# Fitting a minibinder to a glycosyltransferase surface

How does a small protein cover a patch where oily and charged side chains lie close together? This site on a glycosyltransferase from Eubacteriales mixes leucine, isoleucine and aromatic rings with lysine and arginine, mostly on helices. Burying nonpolar surface is generally favorable, while burying a polar group without a partner is costly.

Target sequence: MKKLRKICAFLPTKLVVYIDNFRAYGKVLNLNDPKYYGEKIQWIKLYGQVEKFTLLVDKYQVRSYVEEKIGSVYLPELYRIYESVYEINYDELPEKFVLKLNNGSGGNIICTDKSLLDKETTNEKLRRLMKEKYYKYTKELQYKNIKTMILCEEYLEDNRGGLIEYSLHCFNGKVEFVEVHTDRFNVYKENYYYPDWSEAKFRGKSKNRAKCIDKPKNLEKLIELSEILASDFTYVRVDFNAVDNKLYFGELTFTPSSGTEGFYPIEYDLEIAEMIDLSKY

Starting binder, 70 residues: DEVLSIEVQVIDDVPTPDPRFHRYLFIFDVRFRNADTGRVYDVTYYVNFLKNLDGDDLDDDEFDVKAVRH

Predicted complex (target, then binder):
């Protein structure tokens, strides 16, 4: 895993997209006529002019876009931003908070009790994460020109046994299906639903599914907000977190999983891929 | 450096002792142009990796690359 990242960082983008597609499908990428969902994502990484999305994939800069489109009530409170680990004064922070990189994927540091926080371990992890340039090995160049910062945001209180994460897959401004993640502190569960909350006939890479996820009370709002945020894009995944029936914007993703994951069974991968119109890029 | 051409060959490898995993070899024959001098040169990349066949969310893929410049 770490060896893969180091090696891909030194490979040309065109090689990496072949490798990433093979990881997803066991097949050689067809850039001239991509058919599979992952093939289309690899094509988008190469030819989709993704650097136009830099401000939208920056977790700090995207806040202005979200505020303009749907309002600031859907943004987690931002306590501080830091350009280096040395700037962090833990004493001034509340008892509960989240530290994350504006250009990162995963690796959030969650503090629910400052007396249990190991500051040296936390700082070491943040230094490591700040040095990682994910775009170098994923070849997601929309992340290349983001100035790396540490964001300190409110901790989203989980009073009902789990934060629910919604990833709404939007094609031509319309939500076509919803990816739901639960149980983030144990074995991450992944479920798929259509907008009417019927269970999808497909799955992603993970086979770990909750048996039943209730229709969110705010589903209509969630879809509405996501479609507003997605209205200008051919394909985007819009992420929200839900706590106590309140919705919080997470992120915008234009090349999900860097094209290394598809949908199963394969007939649905092809069906989903047809909704991505590459001519609009 | 600019990639002028890529030729790709995938050679299936053998199953591993763990039936969830299969080992593969990718061979890329790549022609480059040096960005500074304009000189054209070829590199062959041998990419050997392990693929999880079950599609479970296991991040155990093993990866190794050897490059030979001609």
């Amino acid at each position: 895993m770490k060896k893969l990242r180091k090696i891909c960082a030194f490979l040309p983008t065109k090689l990496v997209v072949y490798i990433d597609n093979f990881r997803a499908y066991g097949k050689v990428l067809n850039l001239n006529d991509p058919k599979y969902y992952g093939e289309k994502i690899q094509w988008i990484k190469l030819y989709g002019q993704v650097e136009k999305f830099t401000l939208l994939v920056d977790k700090y800069q995207v806040r202005s876009y979200v505020e303009e489109k749907i309002g600031s009530v859907y943004l987690p409170e931002l306590y501080r931003i830091y350009e280096s680990v040395y700037e962090i004064n833990y004493d001034e922070l509340p008892e509960k908070f989240v530290l994350k990189l504006n250009n990162g994927s995963g690796g959030n540091i969650i503090c629910t009790d400052k007396s249990l926080l190991d500051k040296e371990t936390t700082n070491e992890k943040l230094r490591r994460l700040m040095k990682e340039k994910y775009y170098k090995y994923t070849k997601e160049l929309q992340y290349k020109n983001i100035k790396t910062m540490i964001l300190c945001e409110e901790y989203l209180e989980d009073n009902r046994g789990g934060l629910i994460e919604y990833s709404l897959h939007c094609f031509n401004g319309k939500v076509e299906f919803v990816e739901v993640h639960t149980d983030r502190f144990n074995v991450y569960k992944e479920n798929y639903y259509y907008p009417d909350w019927s269970e999808a006939k497909f799955r992603g890479k993970s086979k770990n599914r909750a048996k039943c996820i209730d229709k969110p009370k705010n589903l209509e709002k969630l879809i509405e907000l996501s479609e507003i945020l997605a209205s200008d894009f051919t394909y985007v995944r819009v992420d929200f977190n839900a706590v106590d029936n309140k919705l919080y914007f997470g992120e915008l993703t234009f090349t999900p999983s860097s094209g290394t994951e598809g949908f199963y069974p394969i007939e649905y991968d092809l069906e989903i891929a047809e909704m991505i119109d590459l001519s609009k890029y | 450096d600019e990639v002028l051409s890529i030729e790709v060959q995938v050679i299936d490898d053998v199953p591993t002792p763990d039936p969830r995993f299969h080992r593969y070899l990718f061979i890329f024959d790549v022609r480059f142009r040096n960005a500074d001098t304009g000189r054209v040169y070829d590199v062959t990349y041998y990419v050997n990796f392990l693929k999880n066949l079950d599609g479970d969310d296991l991040d155990d893929d093993e990866f190794d690359v050897k490059a030979v410049r001609h």

All structures and outcomes here are computed, and none has been confirmed by experiment. Each design alters the binder of the best design so far and is compared with it.

## Threonine in place of Leu58

Problem: Leu58, in a binder loop, grazes target Lys205. What happens to binding with threonine here?

Solution: Predicted binding stays level, so leucine remains. Thr58 rests against target Arg23 while binder Asp61 loses its salt bridge to that arginine, possibly an even trade.

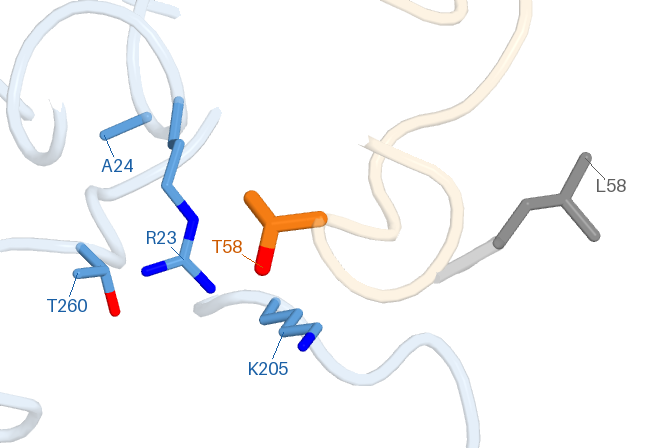
Thr58 (orange) replaces Leu58 (gray, overlaid on the new pose), with target Arg23, Ala24, Lys205 and Thr260 in blue. Only one of the repeated predictions is pictured each time, with dashes for its possible hydrogen bonds; the text counts only contacts that most of the models share.

## Phenylalanine in place of Val8, tyrosine in place of Asp64

Problem: Val8 on strand 1 contacts target Tyr18 and Val28, and Asp64 on strand 4 brushes target Lys3 and Ile7. Are these substitutions bad news for binding?

Solution: No, the prediction is neutral, and neither is kept. Phe8 has the same partners as valine, and Tyr64 reaches target Met1. The larger side chains bring no evident net benefit.

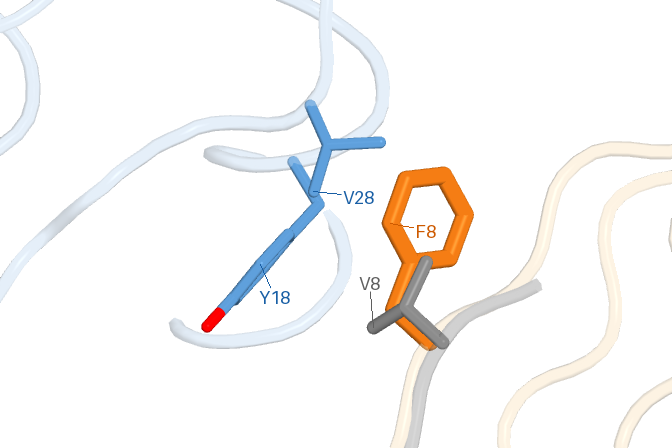
Phenylalanine in place of Val8, with target Tyr18 and Val28.

## Threonine in place of Gly55

Problem: Gly55, in a binder loop, has no lasting contact with the target. Does threonine strengthen or weaken the complex?

Solution: It is predicted to do neither, and glycine stays. Thr55 also finds no partner, which probably explains why.

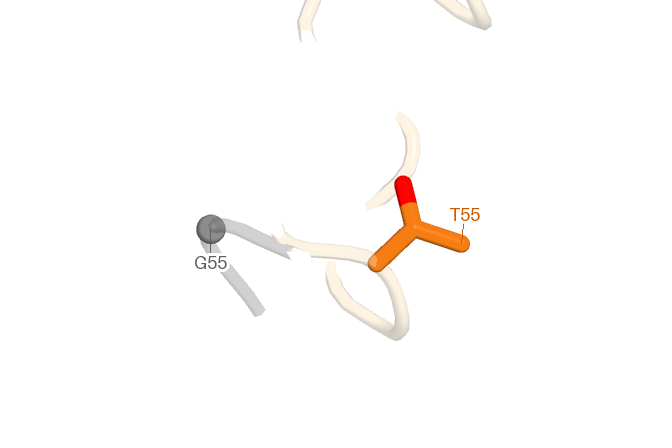
Threonine in place of Gly55, old binder overlaid on the new pose, with no target residue near enough to draw.

## Valine in place of Phe28, methionine in place of Val65

Problem: Phe28 on strand 2 lies against target Leu15, Tyr18 and Ile19, and Val65 on strand 4 meets target Ile7. Is this pair an upgrade?

Solution: No, it is a large predicted downgrade and is dropped. The complex cannot be modelled reliably, so its contacts are unknown. Removing a ring that spans three target residues is a plausible cause, but Met65 may contribute.

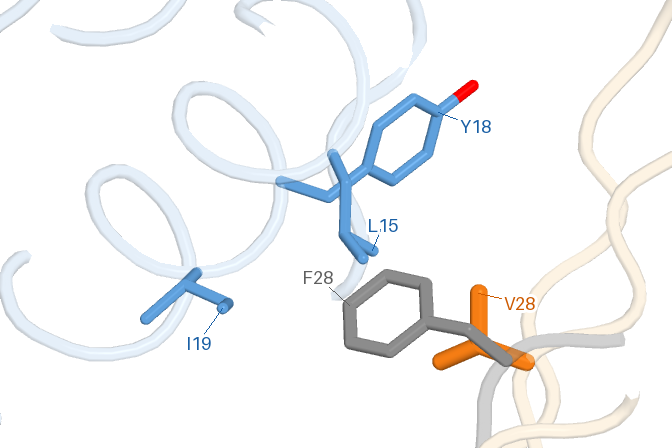
Valine in place of Phe28, with target Leu15, Tyr18 and Ile19.

## Phenylalanine in place of Val47

Problem: Val47 on strand 3 only just reaches target Ile19. Does phenylalanine hurt binding?

Solution: No, it is essentially neutral in the prediction, and valine stays. Phe47 makes fuller contact with target Ile19, but binder Phe63 leaves target Cys8, perhaps cancelling any gain.

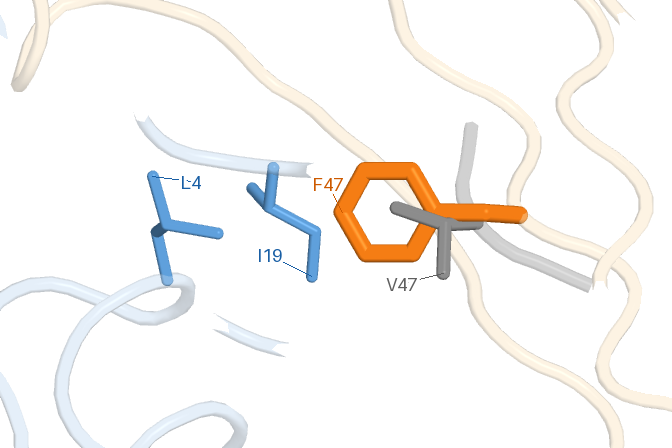
Phenylalanine in place of Val47, with target Leu4 and Ile19.

## Tyrosine in place of Phe49

Problem: Phe49 on strand 3 sits against target Phe22. What happens to binding with tyrosine here?

Solution: Predicted binding improves, making this the best design so far. Tyr49 lies against target Arg23, and binder Tyr45 gains target Pro12, although binder Asp61 loses its salt bridge. A ring bearing a hydroxyl may suit this boundary between oily and charged surface.

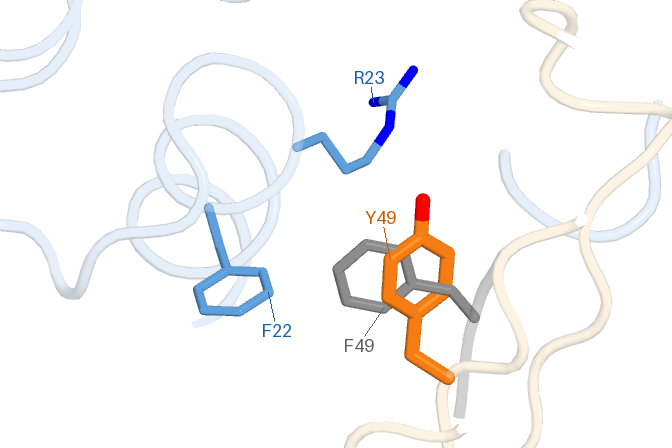
Tyrosine in place of Phe49, with target Phe22 and Arg23.

## Tryptophan in place of Phe32

Problem: Phe32 on strand 2 covers target Pro12. Is tryptophan bad news for binding?

Solution: No, computed binding is about the same, and phenylalanine stays. Trp32 covers the same proline, suggesting that either ring serves. A new salt bridge from binder Asp59 to target Arg5 brings no clear advantage.

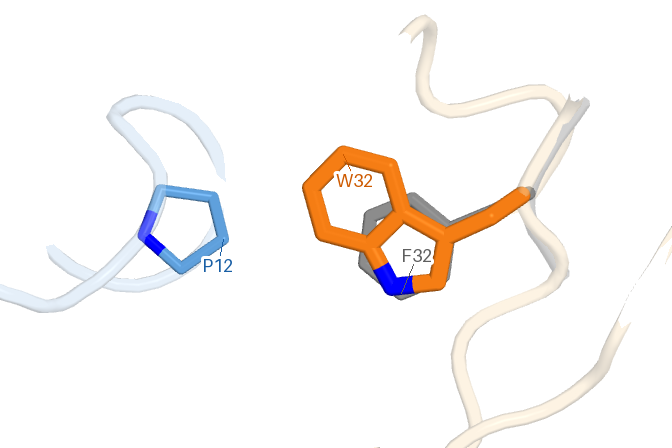
Tryptophan in place of Phe32, with target Pro12.

## Phenylalanine in place of Val10, tryptophan in place of Asp59

Problem: Val10 on strand 1 touches target Phe22 and Val28, and the binder's loop residue Asp59 forms a salt bridge with target Lys2. Does this pair strengthen or weaken the complex?

Solution: It does neither in the prediction and is set aside. Phe10 keeps valine's partners, while Trp59 meets target Met1. That contact might offset the lost salt bridge, though the two substitutions cannot be separated.

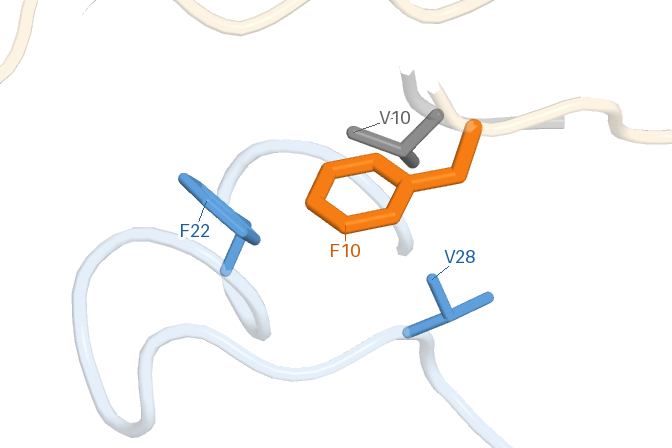
Phenylalanine in place of Val10, with target Phe22 and Val28.

## Lysine in place of Ile6, glutamine in place of Val30

Problem: Ile6 on strand 1 contacts target Lys14, Leu15 and Tyr18, and Val30 on strand 2 skims that leucine. Is this pair an upgrade?

Solution: No, it is a predicted downgrade, and neither is kept. The binder shifts: Lys6 hardly reaches target Lys14, Gln30 meets target Pro12, and binder Phe28 loses target Tyr18. Polar side chains probably suit this oily stretch poorly, and the two lysines may repel, but either substitution could be responsible.

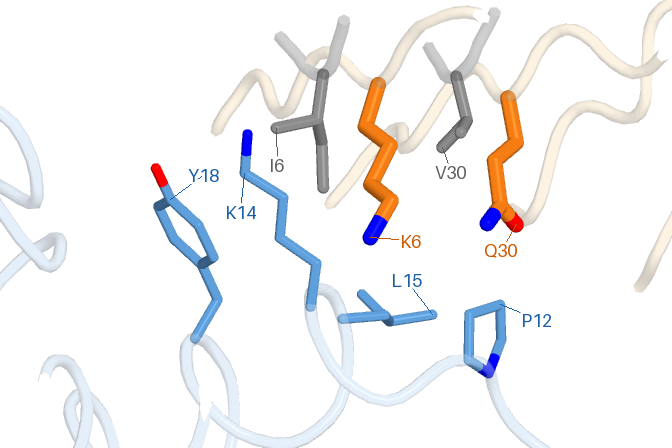
Lysine in place of Ile6 and glutamine in place of Val30, with target Pro12, Lys14, Leu15 and Tyr18.

## Tryptophan in place of Val3, asparagine in place of Tyr49

Problem: Val3 on strand 1 touches target Lys14, and Tyr49 on strand 3 lies against target Arg23. What happens to binding with both replaced?

Solution: Predicted binding deteriorates, so both are left as they were. Trp3 contacts target Lys14 and Leu15, which binder Ile6 loses, and Asn49 has no stable partner. The tryptophan may crowd its neighbor, the asparagine may be too short, or both.

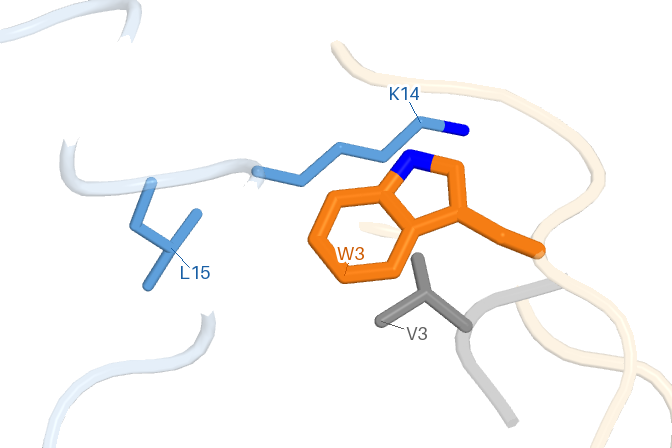
Tryptophan in place of Val3, with target Lys14 and Leu15.

## Phenylalanine in place of Asp59, asparagine in place of Phe63

Problem: Binder Asp59 pairs with target Lys2, and Phe63 on strand 4 contacts target Leu4, Ile7 and Ile19. Are these substitutions bad news for binding?

Solution: No, the prediction is neutral, and neither is kept. Asn63 meets target Lys3, Phe59 takes over target Leu4, and binder Asp57 gains a salt bridge to target Arg23. These contacts may compensate for the ring removed from strand 4.

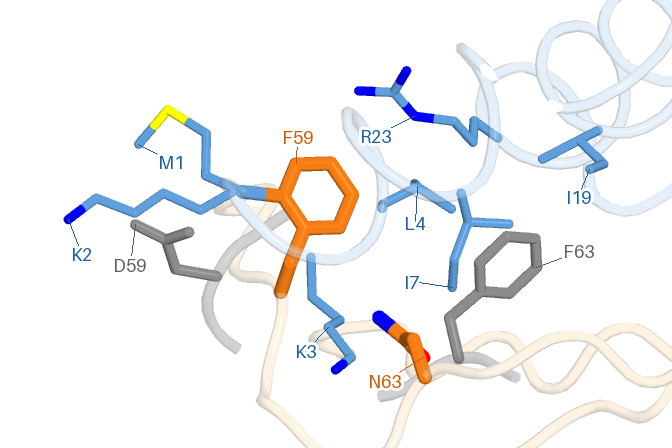
Phenylalanine in place of Asp59 and asparagine in place of Phe63, with target residues including Lys2, Lys3, Leu4, Ile7 and Ile19.

## Isoleucine in place of Asp59

Problem: In its loop, binder Asp59 leans on target Lys2 and pairs with its charge. Does isoleucine strengthen or weaken the complex?

Solution: It weakens the modelled complex, so aspartate stays. Ile59 holds no steady contact, and binder Leu58 loses target Arg23. The designs with aromatic rings at position 59 also lack the salt bridge yet stay level, so the cost may lie in losing it without compensation.

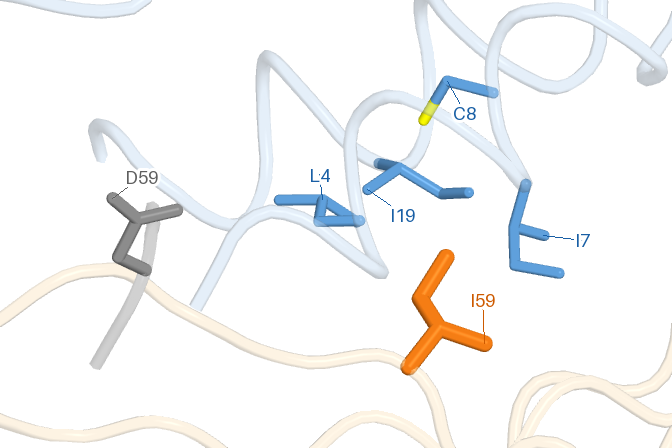
Isoleucine in place of Asp59, old binder overlaid on the new pose, with target Leu4, Ile7, Cys8 and Ile19.

## Tyrosine in place of Phe28

Problem: Binder Phe28 spans target Leu15, Tyr18 and Ile19. Is tyrosine an upgrade?

Solution: No, it is a large predicted downgrade, and phenylalanine stays. Tyr28 retains target Leu15 and Tyr18 but loses Ile19. The only added group is a hydroxyl, which likely pays a penalty for leaving water to sit among nonpolar side chains.

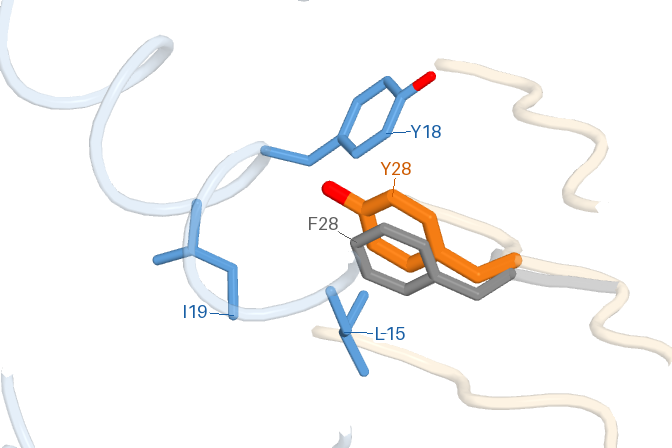
Tyrosine in place of Phe28, with target Leu15, Tyr18 and Ile19.

## Leucine in place of Phe26

Problem: Phe26 on strand 2 rests on target Phe22. What happens to binding with leucine here?

Solution: Predicted binding improves greatly, and Leu26 joins Tyr49 in the best design so far. Leu26 still touches target Phe22, and binder Lys51 gains a hydrogen bond to the backbone of target Arg23. A smaller side chain may let the surfaces settle together, but several other contacts vanish, and the contacts alone do not explain so large a gain.

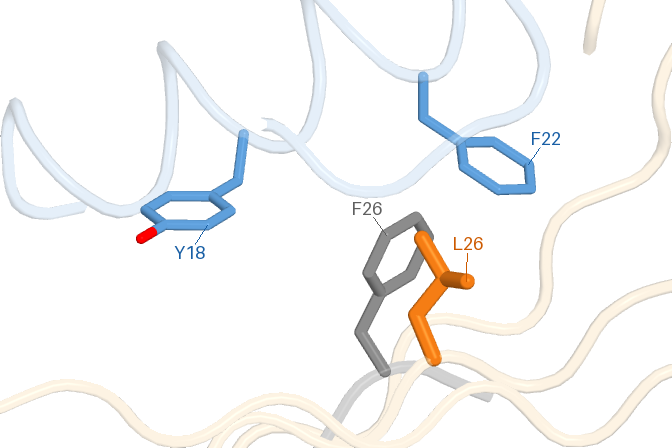
Leucine in place of Phe26, with target Tyr18 and Phe22.

## Methionine in place of Phe63

Problem: Binder Phe63 now contacts target Leu4, Cys8 and Ile19. Is methionine bad news for binding?

Solution: No, predicted binding holds level, and the substitution is not kept. Met63 touches target Leu4, Ile7 and Ile19, so a flexible nonpolar chain can apparently stand in for the ring.

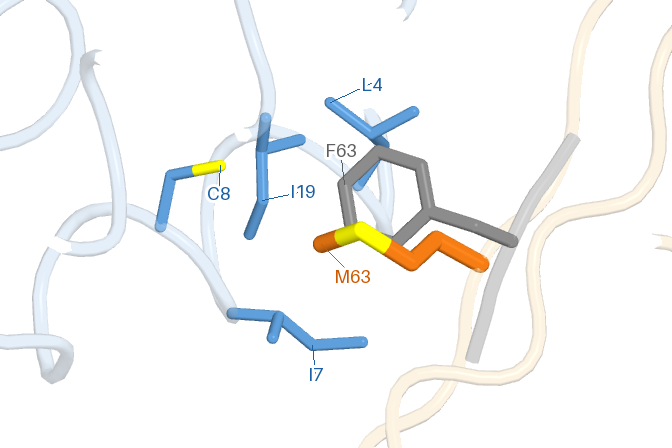
Methionine in place of Phe63, with target Leu4, Ile7, Cys8 and Ile19.

## Leucine in place of Val8, tyrosine in place of Phe63

Problem: Binder Val8 touches target Tyr18 and Val28, and binder Phe63 touches target Leu4, Cys8 and Ile19. Does this pair strengthen or weaken the complex?

Solution: It greatly weakens the modelled complex and is dropped. Leu8 keeps only target Val28, while Tyr63 keeps target Leu4 but exchanges Cys8 and Ile19 for Arg23. A poorer fit at position 8, a hydroxyl drawing the ring off nonpolar surface, or both could be the cause.

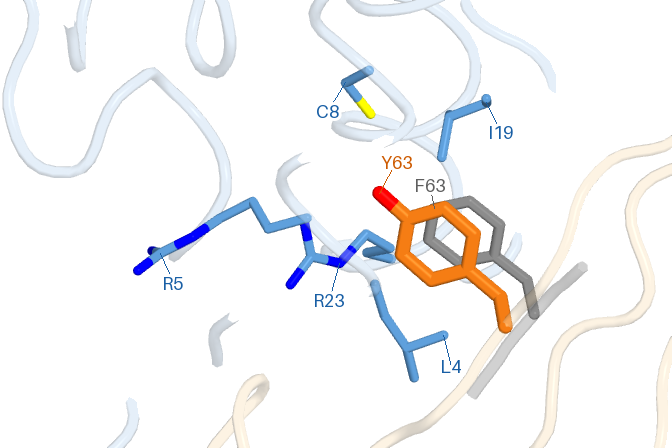
Tyrosine in place of Phe63, with target Leu4, Arg5, Cys8, Ile19 and Arg23.

## Methionine in place of Val30, leucine in place of Phe63

Problem: Val30 on strand 2 now lacks a steady target contact, and Phe63 on strand 4 meets target Leu4, Cys8 and Ile19. Is this pair an upgrade?

Solution: Yes, it is a predicted upgrade, and both are kept. The binder shifts, Met30 reaches target Leu15, and Leu63 holds target Leu4 and Ile19. Binder Phe28 and Val47 also gain that isoleucine. Longer reach at one position and less bulk at the other may improve the fit, though neither is tested alone.

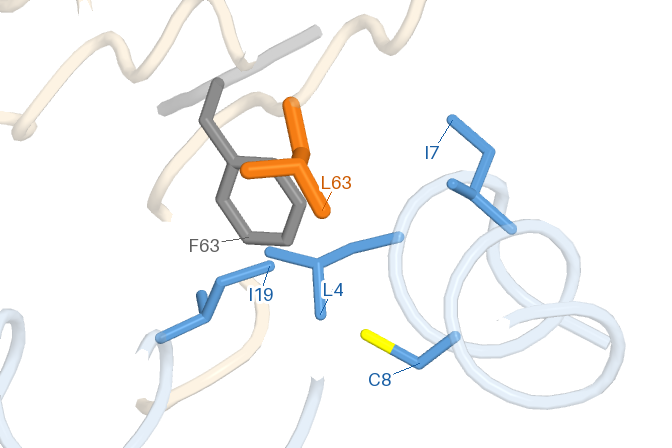
Leucine in place of Phe63, with target Leu4, Ile7, Cys8 and Ile19.

## What this target wants from a binder

The best design overall carries Leu26, Met30, Tyr49 and Leu63. It is predicted to bind far better than the start, and its interface is modelled with confidence.

Final sequence: DEVLSIEVQVIDDVPTPDPRFHRYLLIFDMRFRNADTGRVYDVTYYVNYLKNLDGDDLDDDELDVKAVRH

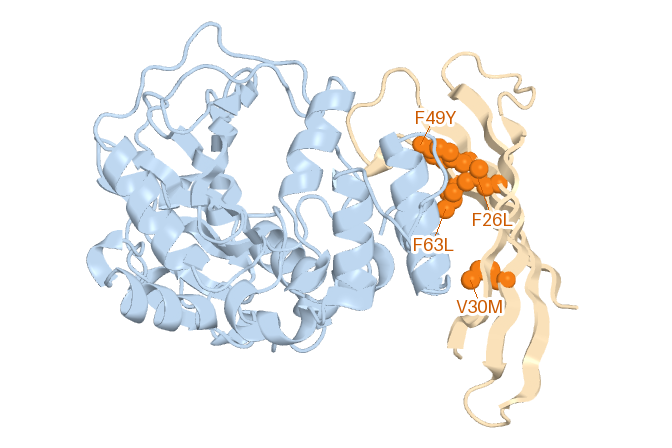
The final complex, with the target pale blue, the binder pale orange and side chains that differ from the start as orange spheres.

The predictions favor a nonpolar sheet face with binder Phe28 against target Leu15, Tyr18 and Ile19. They prefer leucine to phenylalanine at position 26, against target Phe22, and favor methionine at 30 together with leucine at 63. At the charged rim, they favor tyrosine at 49 beside target Arg23, and aspartate over isoleucine at 59 near target Lys2 and Arg5.

The clearest thing to avoid is tyrosine at 28, where the same hydroxyl that helps at 49 is predicted to be very costly. Four binder pairs are also disfavored, without either member being singled out: Val28 with Met65, Lys6 with Gln30, Trp3 with Asn49, and Leu8 with Tyr63. Designs with larger aromatic side chains at 8, 10, 32 or 47 show no predicted gain, so fit appears to matter more than bulk.